The starting design is a nanobody (VHH) that rests its CDR3 against the strands of a DUF3124 domain-containing protein from Bacteroidota, while CDR2 and the nearby framework meet a target loop. Residues are numbered sequentially along each chain, not by an antibody scheme.

Target: MKKIFLFLSVMVIVSCNQEKKFDSFSKDKLRNFDPDIYELRDYNVKLVKGQILYMPIYSNIPHFMDSIKIDMSAFVAFHNTDFKHTIKLKRVQYFDTKGKLVHDFLLNGTRELSPLETVDFYVPYRDQSGTGANFLIEWKSDSLVTEPLVESITINTKMQHCVAVLSQGKVIKELK

Starting design: EVQLVESGGGLVQAGGSLRLSCVASGISNNILFFAWYRQPPGNERDWVATIRPFGRSLADSVKGRFTVSRDNAKNTLYLQMNSLEPEDTATYYCWDILDDIWGQGTLVTVSS

In CDR3, W95 lies against the target's Q93, F95 and L101. The binder's I97 and L98 hydrogen-bond through their backbones to target R91, and its D99 and D100 form salt bridges with target K173 and R91, respectively. The binder's W47, T50, R52 and S57 gather around the target's K98–K100 loop. All structures and effects described here come from computation: they are plausible predictions that no measurement has checked. Each mutant is made from, and compared with, the best design so far, called the reference.

The first mutant combines R52->Q with D100->Y and is predicted to bind far more weakly. In the reference, binder R52 hydrogen-bonds to the backbone of target K98, and D100 pairs with target R91. Glutamine has a shorter reach and tyrosine has no charge, but the mutant cannot be placed reliably, so the responsibility of each is unknown.

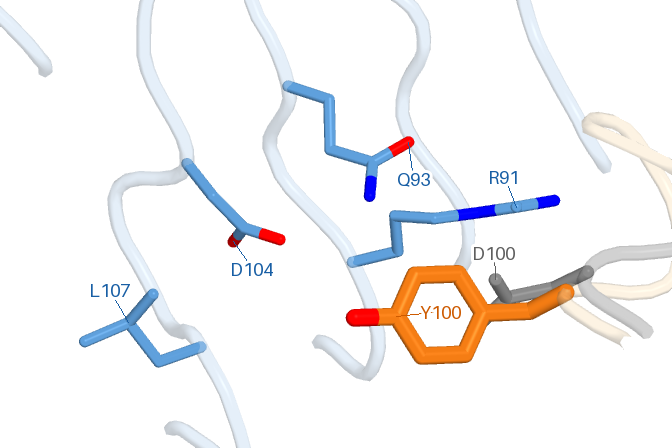
D100->Y beside target R91, Q93, D104 and L107, with the old side chain gray, the new one orange and target residues blue. Here and below, any dashes link polar atoms that lie close in one sampled model; a bond that most other predictions lack is treated as absent in the text.

With W95->F alone, predicted binding is greatly reduced. No dependable pose emerges. The tryptophan spans target Q93, F95 and L101, and a single ring probably covers too little of this patch. Aromatic character alone appears insufficient.

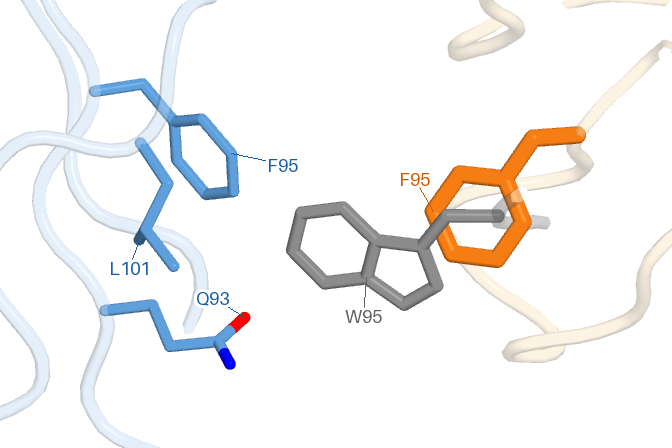
The binder's W95->F site with target Q93, F95 and L101.

R52->F together with W95->V is expected to hurt badly. Phenylalanine cannot donate arginine's hydrogen bond to the target K98 backbone, and valine offers much less surface than tryptophan. Either could explain why the model finds no convincing arrangement.

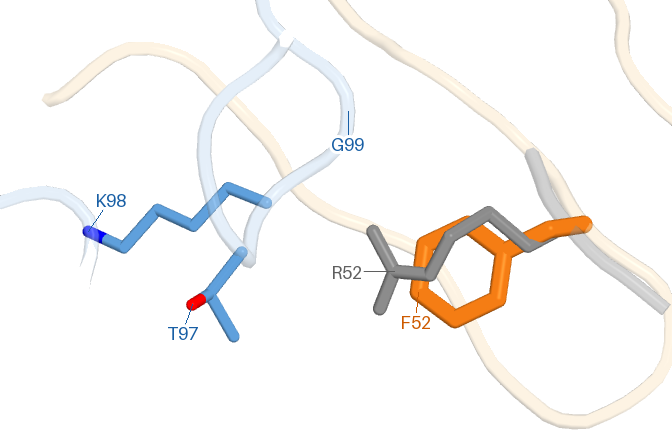
R52->F, laid onto the earlier design's pose, near target T97, K98 and G99.

Pairing W95->V with D99->E also gives much weaker predicted binding. Glutamate retains the charge that pairs with target K173, but the pose is too uncertain to show whether the bridge survives. Losing the tryptophan may be explanation enough.

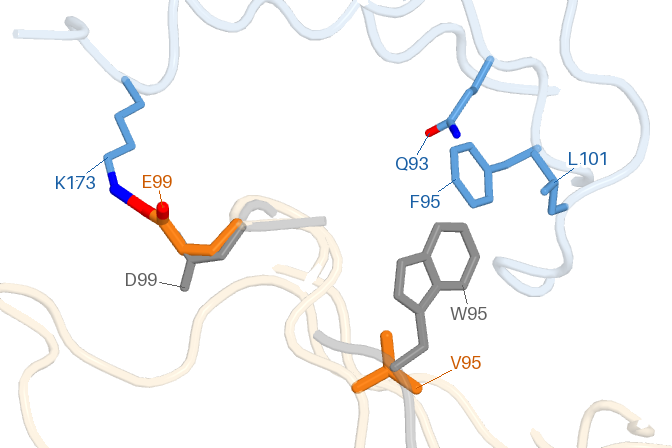
W95->V and D99->E with target Q93, F95, L101 and K173.

For W95->K with I97->Q, predicted binding falls sharply. Both original side chains touch target F95. A charge and an amide are likely poor partners for that nonpolar ring, and the complex has no well-defined geometry.

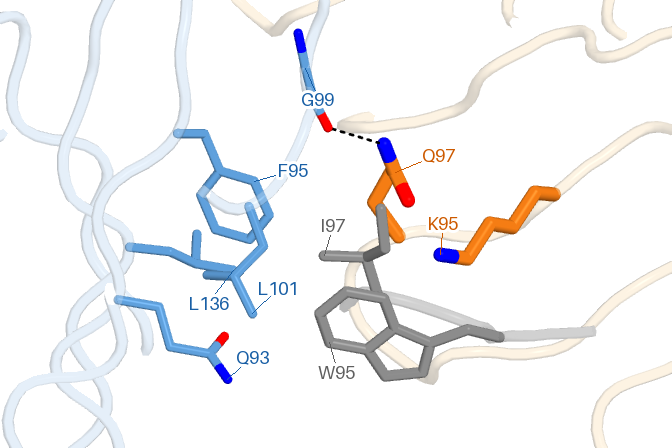
W95->K and I97->Q among target Q93, F95, G99, L101 and L136.

The mutant carrying F34->M and D100->N is predicted to bind more tightly and becomes the reference. Position 34 in CDR1 has no persistent target contact with either residue. N100 gives up the salt bridge but still lies against target R91, while binder L98 leaves target L136 for I52, I172 and K173. The bridge is evidently dispensable here, and the resettled leucine may contribute, though neither substitution can be credited separately.

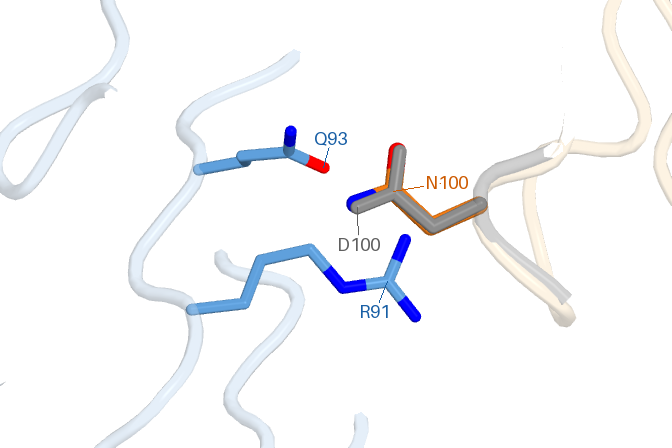
D100->N next to target R91 and Q93.

With S57->G and L98->I, predicted binding is improved again, and both are carried forward. Glycine in CDR2 only grazes target K98, which serine leaned against. Isoleucine keeps the backbone hydrogen bond to target R91 and the contact with I172, but has less steady contact with I52 and K173. These contacts do not explain the gain.

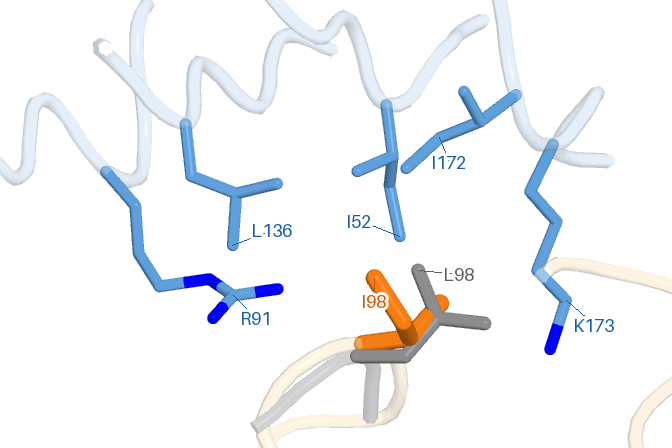
L98->I with target I52, R91, L136, I172 and K173.

F33->H leaves predicted binding essentially unchanged. Neither ring makes lasting contact with the target from this CDR1 position, so the change in polarity probably has little to act on. The reference keeps F33.

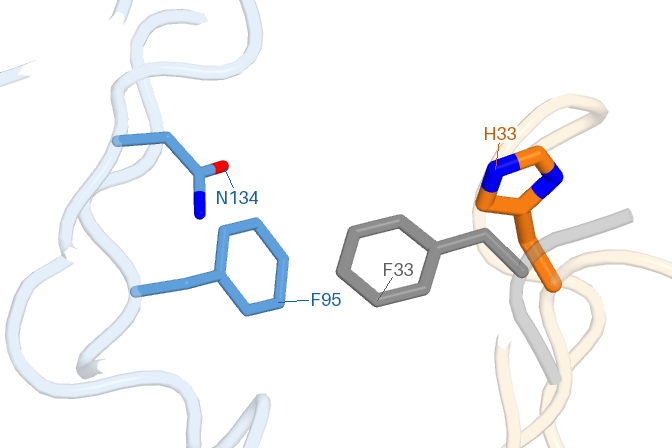
F33->H near target F95 and N134.

The combination of I98->W and N100->D is predicted to bind much more weakly. Tryptophan keeps isoleucine's contacts with target R91 and I172 and gains none for its bulk. Aspartate restores the salt bridge to R91 but sits close to the negative charge of target E138. Repulsion may offset the bridge, or the large ring may fit poorly.

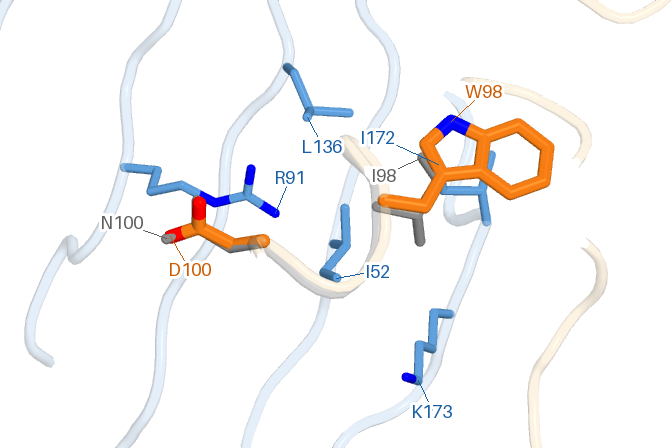
I98->W and N100->D with target I52, R91, L136, I172 and K173.

F33->K with G57->S is expected to hurt considerably. The lysine merely brushes target F95 and N134, with no charged partner, and serine regains its contact with target K98. Around that loop, binder R52 shifts its hydrogen bond from the backbone of target T97 to that of K98, and binder D60 loses a salt bridge to K98 that the reference has. Both the unpaired charge and the rearrangement are possible causes.

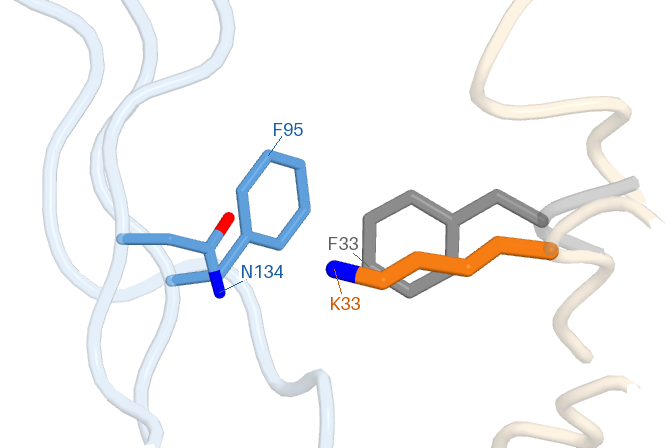
F33->K beside target F95 and N134.

After L58->R and D99->S, predicted binding is about the same, and the reference stays. Position 58 in CDR2 skims target K98 with either side chain. Serine forfeits the salt bridge to target K173 and only lightly meets R91. Unless the two substitutions compensate for each other, that bridge contributes little.

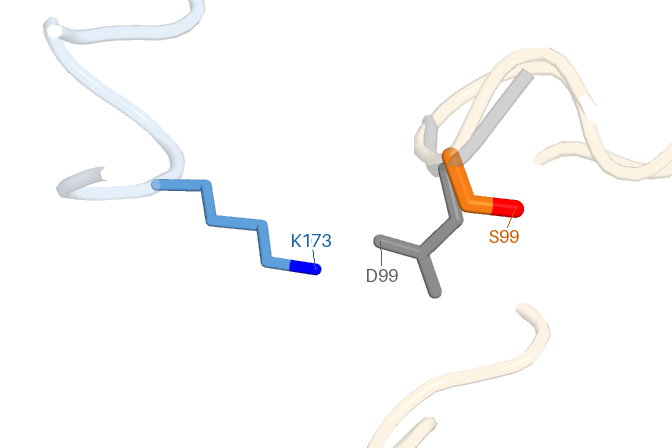
D99->S and target K173.

F33->W is predicted to bind more tightly and joins the reference. Where phenylalanine had no steady partner, tryptophan settles against target Y54, L136 and I172, and binder R52 gains a hydrogen bond to target N134. The larger ring system seems to reach a hydrophobic patch that phenylalanine, histidine and lysine miss. As the only substitution, it accounts for the improvement.

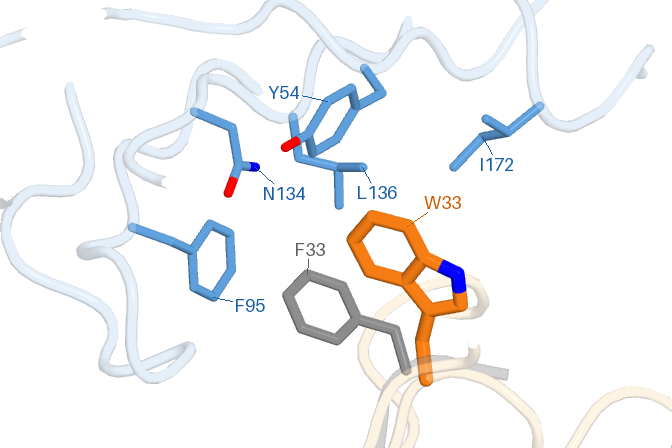
F33->W with target Y54, F95, N134, L136 and I172.

G57->Y with W95->I greatly reduces predicted binding. Tyrosine rests on target K98, but isoleucine loses the tryptophan's hold on target Q93, F95 and L101. Binder W47 parts from target G99, and R52 from N134. New contacts, from binder T50 to the target K98 backbone and from binder I98 to target L136, do not make up the difference. The vacated tryptophan site is the likeliest cause, given the earlier substitutions there.

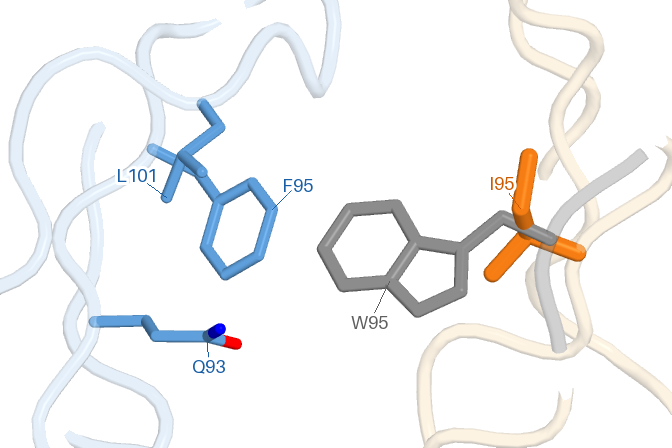
W95->I facing target Q93, F95 and L101.

On its own, T50->K is predicted to bind far more weakly. Threonine in CDR2 fits against target G99 and hydrogen-bonds to its backbone. A long, positive side chain probably suits neither this close approach nor the flanking target K98 and K100, although the mutant gives no trustworthy pose to confirm this.

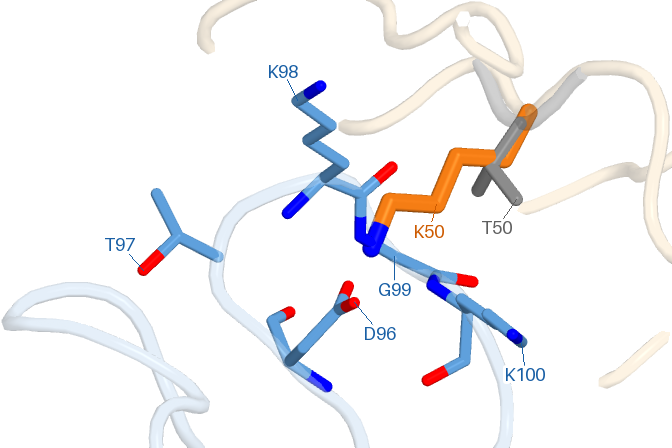
T50->K, laid onto the earlier design's pose, beside the target loop from D96 to K100.

W33->M with N100->E is expected to hurt substantially. Methionine abandons target Y54, L136 and I172. Glutamate gains a salt bridge to target R91 and a hydrogen bond to Q93, but approaches the like charges of target D104 and E138. Binder Y37, W47 and R52 also lose contacts with target L101, G99 and N134, respectively, while R52 picks up G99 and I98 picks up L136. The added polar bonds seem a poor exchange for the lost packing and the acidic neighbors.

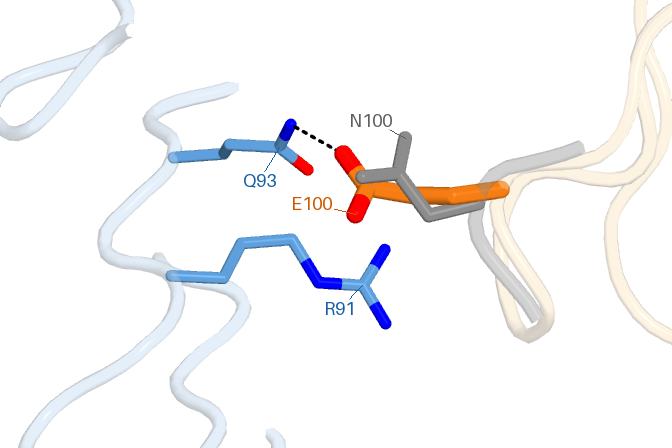
N100->E with target R91 and Q93.

The best design overall carries F33->W, F34->M, S57->G, L98->I and D100->N. It is predicted to bind far more tightly than the starting design, with moderate confidence in the modelled interface.

Final design: EVQLVESGGGLVQAGGSLRLSCVASGISNNILWMAWYRQPPGNERDWVATIRPFGRGLADSVKGRFTVSRDNAKNTLYLQMNSLEPEDTATYYCWDIIDNIWGQGTLVTVSS

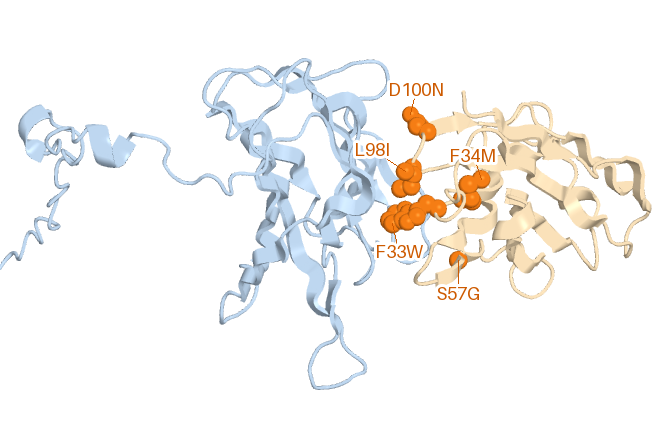
The final complex, with the target pale blue, the binder pale orange and side chains that differ from the start as orange spheres.

For this target, the predictions favor large aromatic side chains at binder positions 95 and 33: tryptophan over target Q93, F95 and L101, and tryptophan over target Y54, L136 and I172. Every mutant that replaces either tryptophan fares much worse. Isoleucines at binder positions 97 and 98 supply nonpolar contact while their backbones hydrogen-bond to target R91. At the target's T97–L101 loop, the favored design has a small, polar T50, an R52 that bonds to the loop backbone, and framework support from Y37, W47 and D60. It also has G57 and M34, neither tested alone.

Salt bridges from CDR3 appear less valuable than this packing. The one from binder D99 seems optional, and neutral asparagine is favored at position 100, although always in mutants with another substitution. The predictions argue against shrinking either tryptophan or putting lysine at position 50, and, more tentatively, against lysine at 33, great bulk at 98, or an acid at 100, where target R91 has acidic neighbors.